Edits to a minibinder against an Aureimonas DUF2267 domain-containing protein

The target was a DUF2267 domain-containing protein from Aureimonas.

Target sequence: MSDLYDRLSASASLTPETAREAVGNILAFLRSQSDDPAVETMIAETPGADEAIGAAGDTEFGGGIMALGAKLMGLGLDMGQIRTVGEELVAFSKAHTDEATVSRAIASVPALAPFI

Starting binder sequence: SRVLREIRRFADDAFEEFERLIEAGKADEENLNAFEDVLNEAFIKLRRYFLFLEKMYAIYGTEEIERLIDDTNRLAKYVVRRAAEIIEKYEAAQ

Predicted structure:
């Protein structure tokens, strides 16, 4: 997971700590919004995902994508930085699981599709 | 931008309606859920416009498109901040 955060520091101009918080909130959101088993598989097989979720600190996403957006923008990210984090997280997860599992997980929460 | 003005008004209408209900002591959980649904739609509209502007910027690269991207991000931050204030007001009134 630290390699992902180092890449995000370069590509999205985020501190590693902010990148971890952003990733943790995206994954927590995905878990909170979906019953699809692919989400749990993606989280279980993505190195450091459980740790990032646990370290996020806000687990309530009442209000759906707005709650996630509010949290990420509250961390200081703009809409372009959010897209970069999402794209890099998806690529990282695909490399450690498989494309079909990650694609199914993301598709199970349609509100996320415009982010990626 | 007509798109941004319409999104702003869409969000502001929701802010005004829910805030009025809170101040009248009439806001309930159904009202909160409806408010959150409108906020979700506002954010989706902002995201779609943002992605469109990024594509236009990649093609044309003008300062005007860059300004519209900045305006879109500024409106998104406004929506988030106002929504948080109003939800906090709702919670305090419960």
């Amino acid at each position: 997971m630290s390699d992902l955060y180092d890449r995000l520091s370069a590509s999205a101009s985020l501190t590693p700590e902010t990148a971890r918080e952003a990733v943790g909130n995206i994954l927590a959101f995905l878990r909170s919004q979906s019953d699809d088993p692919a989400v749990e598989t993606m989280i279980a097989e993505t190195p450091g995902a459980d740790e990032a979720i646990g370290a996020a600190g806000d687990t309530e996403f009442g209000g759906g994508i707005m709650a996630l957006g509010a949290k990420l923008m509250g961390l200081g990210l703009d809409m372009g930085q959010i897209r970069t984090v999402g794209e890099e997280l998806v690529a990282f997860s695909k490399a450690h699981t498989d494309e079909a599992t990650v694609s199914r997980a993301i598709a199970s929460v349609p509100a996320l599709a415009p982010f990626i | 931008s007509r798109v941004l003005r319409e999104i702003r008004r869409f969000a502001d209408d929701a802010f005004e309606e829910f805030e009025r209900l809170i101040e009248a002591g009439k806001a309930d959980e159904e009202n909160l859920n409806a408010f959150e649904d409108v906020l979700n739609e506002a954010f989706i509209k902002l995201r779609r416009y943002f992605l469109f502007l990024e594509k236009m910027y990649a093609i044309y690269g003008t300062e005007e498109i860059e300004r519209l991207i900045d305006d879109t991000n500024r409106l998104a931050k406004y929506v988030v901040r106002r929504a948080a204030e109003i939800i906090e007001k709702y919670e305090a009134a419960q």

All structures and binding effects described here came from computation rather than measurement.

Trial 1. As a result of changing N to R at binder position 73, a great deal of predicted affinity was lost. N73, on helix 3, had rested against target D78 and M79 and hydrogen-bonded to the M79 backbone. The variant could not be placed reliably on the target. Arginine might have paired with the acidic D78, but the site probably needed asparagine's short reach. The starting sequence remained the working design.

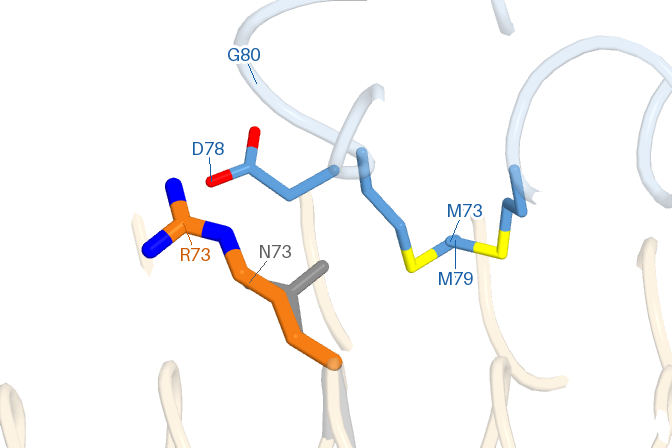
N to R at position 73 near target D78 and M79, with the old side chain gray, the new one orange and target residues blue. In every panel, a dashed line is a polar contact in that particular model; the text follows the consensus of the predictions, so the two can differ.

Trial 2. Where N was changed to M at position 73, modelled affinity dropped steeply. No dependable pose emerged. Methionine offered a nonpolar partner for target M79 but had no amide for the backbone hydrogen bond, which suggested that packing alone was insufficient here. The edit was dropped.

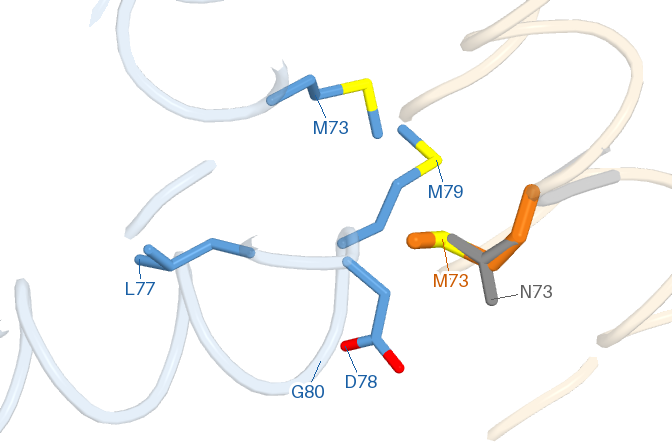
N to M at position 73, beside target L77, D78 and M79.

Trial 3. With N to K introduced at position 73, predicted affinity fell sharply. The binding mode was again uncertain. Lysine, like arginine, is long and positive, and any attraction to target D78 apparently could not replace asparagine's fit against the backbone. N73 stayed.

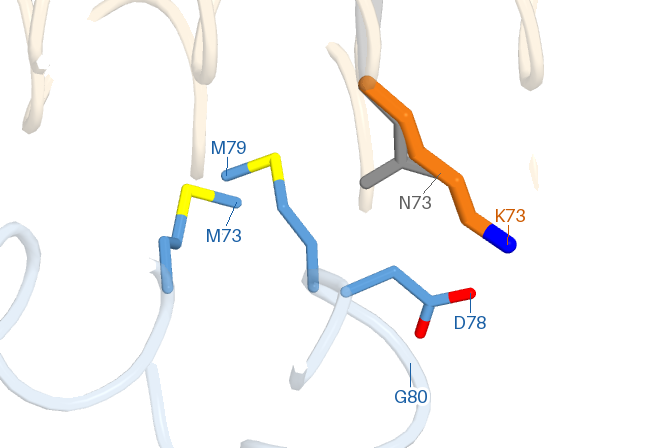
N to K at position 73, with target D78, M79 and G80.

Trial 4. For F to L at position 50 together with N to A at position 73, computed affinity was greatly diminished versus the working design. Binder F50, on helix 2, had covered target M79 and G80. Both side chains became smaller, alanine could not supply the asparagine's hydrogen bond, and no reliable complex formed. The effects could not be separated, and neither edit was kept.

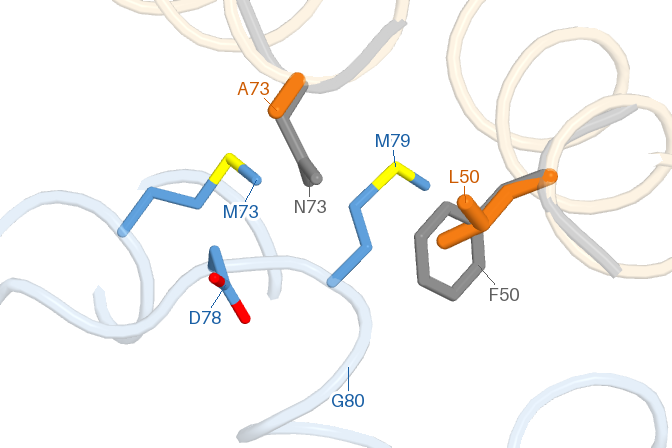
F to L at position 50 and N to A at position 73, around target D78, M79 and G80.

Trial 5. The variant with L to K at position 39 and F to I at position 43 was predicted to perform far worse than the working design. Both helix 2 residues had lain against target M66, with F43 also reaching target G69 and F115. The variant had no trustworthy pose. A charge on this nonpolar patch, the missing ring, or both may have been responsible. The pair was discarded.

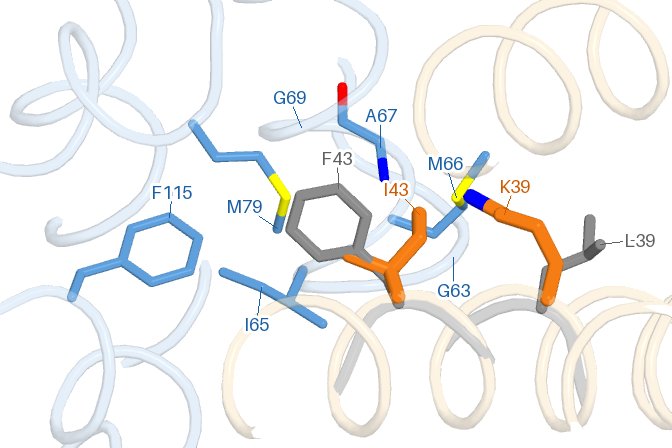
L to K at position 39 and F to I at position 43, with target M66, G69 and F115.

Trial 6. Changing E to Y at position 36 and F to Q at position 50 left predicted affinity about as it was. Y36 kept the glutamate's contact with target G63 and added hydrogen bonds to the G63 and G64 backbone. Q50 still met target M79 but no longer G80. Elsewhere, some packing was gained and some lost, and the salt bridge from binder E54 to target R83 disappeared. These changes seemed to cancel, and the working design stood.

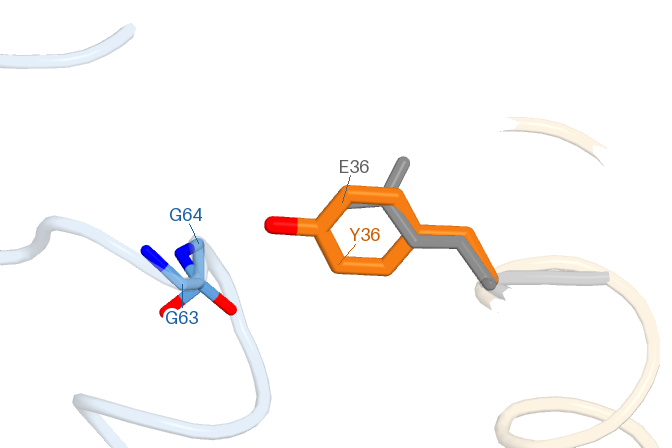
E to Y at position 36, next to target G63 and G64.

Trial 7. As a result of E to R at position 6 and L to M at position 39, predicted affinity was gained. Position 6, on helix 1, made no persistent target contact with either side chain. M39 lay against target M66 as leucine had, while binder N40 and R47 gained hydrogen bonds to the backbone of target I65 and M79, respectively. Flexible methionine may have let helix 2 settle better, though neither edit was tested alone. Both entered the working design.

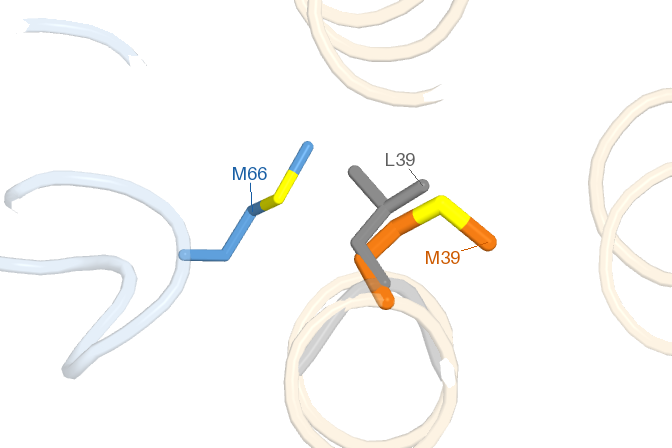
L to M at position 39, beside target M66.

Trial 8. Where N to R at position 73 was made in the updated working design, modelled affinity dropped a long way. N73 had still been hydrogen-bonded to the backbone of target M79, and arginine again left the complex ill-defined. The edits at positions 6 and 39 had evidently not made this site more tolerant, so N73 was retained.

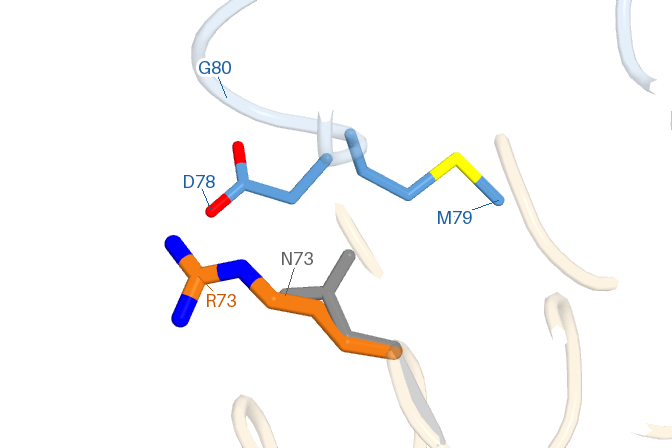
N to R at position 73, with target D78, M79 and G80.

Trial 9. With K to R at position 77 and V to T at position 80 introduced on helix 3, predicted affinity rose. K77 had only leaned on target M73. R77 kept that contact and hydrogen-bonded to the backbone of target M73, G76 and L77. T80 retained valine's contacts with target M66 and A70 but not M73. Arginine's branched head suits the exposed carbonyls where a helix turns into a loop, a plausible source of the gain, although threonine's share was unknown. Both edits were carried forward.

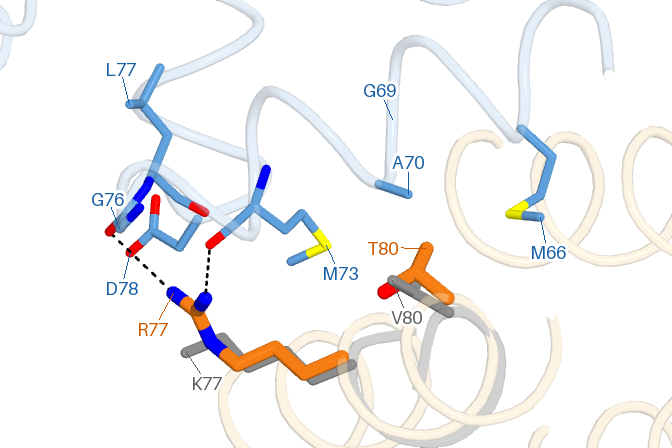
K to R at position 77 and V to T at position 80, with target M66, A70, M73, G76 and L77.

Trial 10. After R to W at position 77, computed affinity was much lower than in the working design. No convincing pose was found. The rigid indole probably could not reproduce arginine's hydrogen bonds to the backbone of target M73, G76 and L77, and its bulk may have interfered too. R77 stayed.

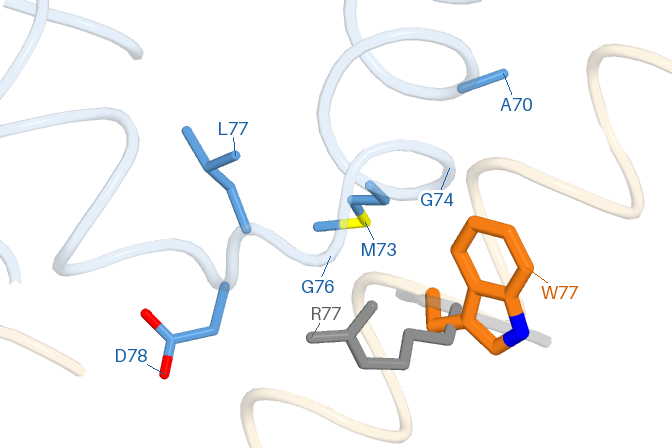
R to W at position 77, near target M73, G76 and L77.

Trial 11. The variant with A to M at position 76 and R to Y at position 77 was predicted to perform worse than the working design. M76 added target M79 to alanine's contact with M73. Y77 lay over target A70, M73 and G74 without arginine's hydrogen bonds. The binder shifted, and its N40 lost hydrogen bonds to target G63 and I65. The extra packing apparently did not repay the lost polar contacts, and both edits were set aside.

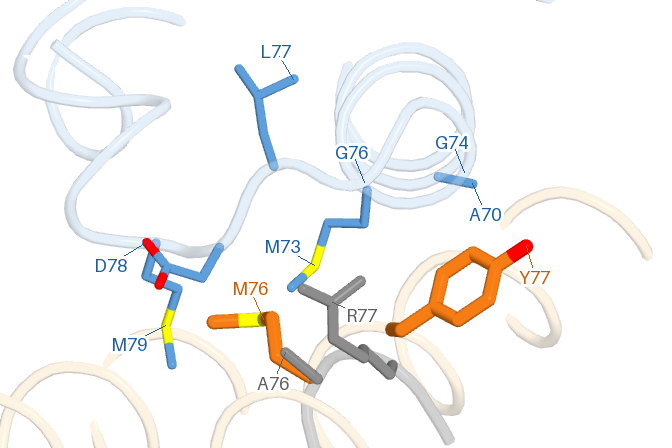
A to M at position 76 and R to Y at position 77, with target A70, M73, G74 and M79.

Trial 12. Changing F to K at position 43 severely weakened predicted affinity. F43 had sat among target M66, G69, M79 and F115, and the lysine variant could not be positioned with confidence. Burying a charge in place of a ring on this nonpolar surface was probably costly. The edit was not kept.

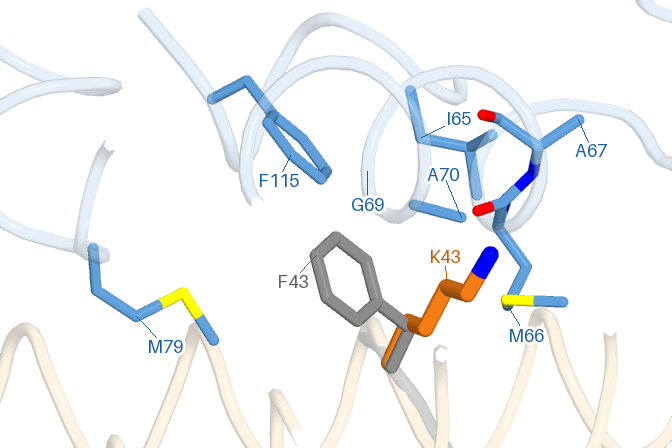
F to K at position 43, among target M66, G69, M79 and F115.

Trial 13. As a result of E to F at position 36 and F to R at position 43, much of the modelled affinity was lost. E36 had touched only target G63, whereas F43 had filled the nonpolar patch. There was no reliable new pose to inspect. Given trial 12, the charge at position 43 was the likelier cause, though it was not isolated here. Both edits were dropped.

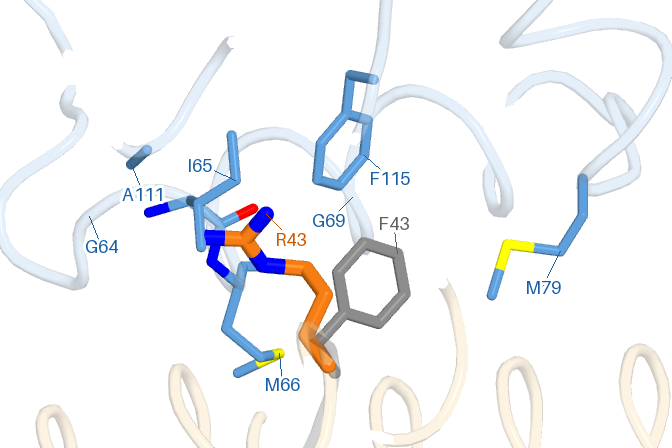
F to R at position 43, with target I65, M66, M79 and F115.

Trial 14. Where R was changed to E at position 20, predicted affinity was roughly preserved. This helix 1 position had no lasting contact with the target before or after, which probably explained why reversing its charge mattered little. The working design kept R20.

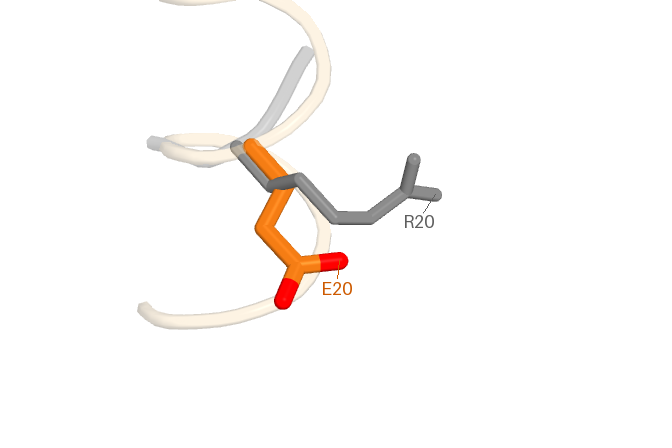
R to E at position 20, with no target residue close enough to draw.

Trial 15. With A to I introduced at position 76, computed affinity fell steeply. A76 had been tucked against target M73, and the variant gave no dependable complex. Bulky, branched isoleucine may have held helix 3 away from the target, consistent with the shift when methionine occupied this position in trial 11. Alanine stayed.

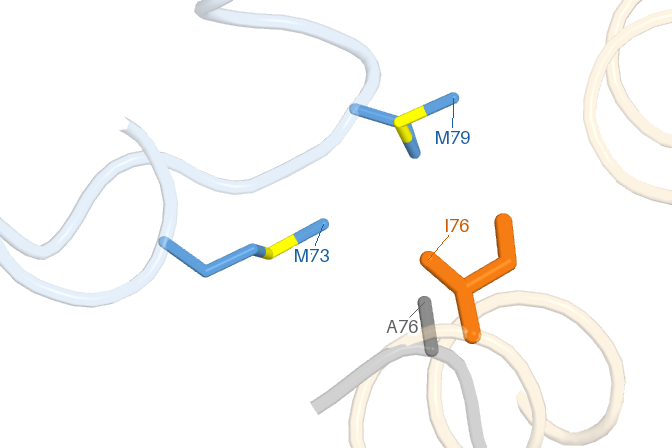
A to I at position 76, beside target M73 and M79.

Trial 16. After R to Q at position 47, predicted affinity improved over the working design. R47, on helix 2, had hydrogen-bonded to the backbone of target M79, P114 and F115, but also lay against the positive target R83. Q47 still touched M79, P114 and F115, hydrogen-bonding only to P114. Binder L46 and A76 gained contact with target M79, and binder L51 with target R83. Relief of charge repulsion and closer packing probably outweighed the lost hydrogen bonds. Q47 joined the working design.

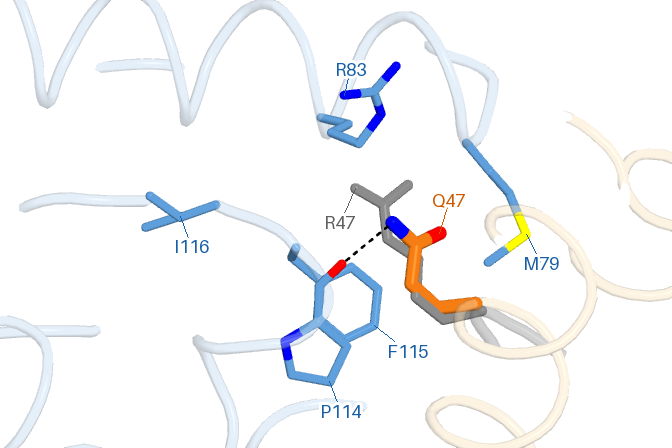
R to Q at position 47, with target M79, R83, P114 and F115.

Trial 17. The variant with N to S at position 40 was predicted to perform on par with the working design. Serine kept this helix 2 position's hydrogen bonds to the backbone of target G63 and M66, but gave up the bond to I65 and the packing against G64 and I65. A small polar group seemed sufficient here. The working design retained N40.

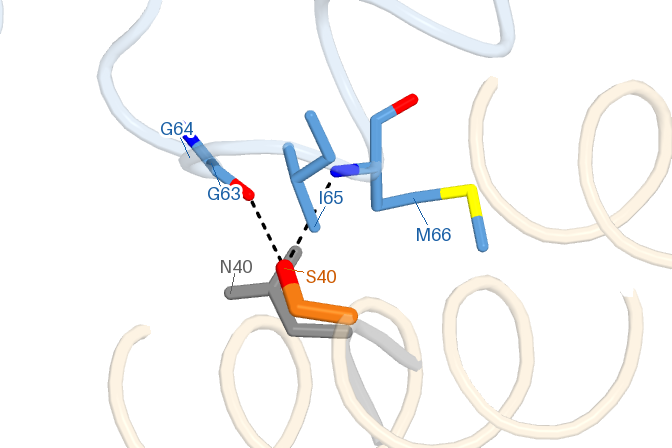
N to S at position 40, along target G63, G64, I65 and M66.

Trial 18. Changing M to I at position 39 and F to L at position 50 greatly weakened predicted affinity. I39 still met target M66, and L50 kept target M79 but lost G80. Binder N40 lost its hydrogen bonds to target G63 and I65, hinting that helix 2 sat less well. The contacts did not fully explain so large a drop, since the G80 contact had also vanished in trial 6. Neither edit was kept.

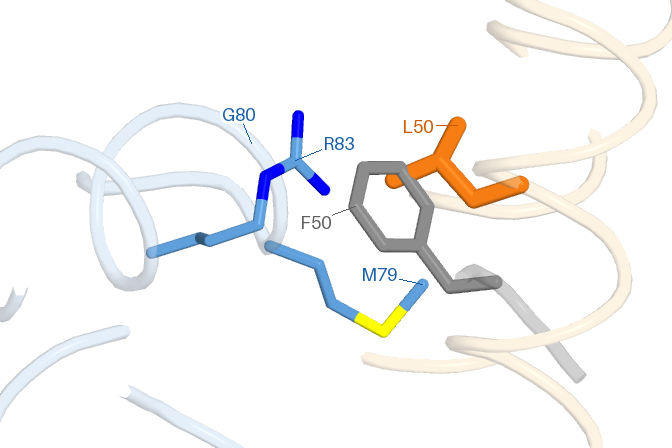
F to L at position 50, near target M79, G80 and R83.

The best design overall came from trial 16 and was predicted to bind far better than the start. It carried E to R at position 6, L to M at position 39, R to Q at position 47, K to R at position 77 and V to T at position 80.

Final binder sequence: SRVLRRIRRFADDAFEEFERLIEAGKADEENLNAFEDVMNEAFIKLQRYFLFLEKMYAIYGTEEIERLIDDTNRLARYVTRRAAEIIEKYEAAQ

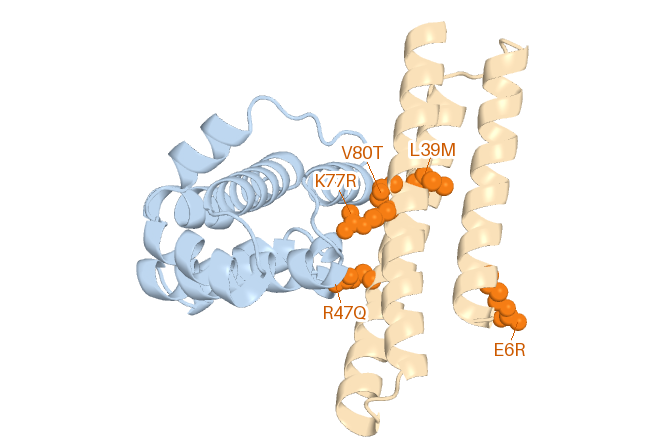
The whole final complex, with the target pale blue, the binder pale orange and side chains that differ from the start as orange spheres.

The predictions favored a binder whose helices 2 and 3 covered the nonpolar surface around target M66, M73, M79 and F115. On the binder, that meant an aromatic ring at position 43, a small alanine at 76 and, on the weaker evidence of paired edits, methionine at 39, phenylalanine at 50 and threonine at 80. Around this core, they favored polar side chains that reached the target backbone: asparagine at 73, arginine at 77, asparagine or serine at 40, and neutral glutamine at 47. The choices to avoid were positive charge at 43 or at 47 beside target R83, extra bulk at 76, aromatic rings at 77, isoleucine at 39 combined with leucine at 50, and replacement of the binder's N73.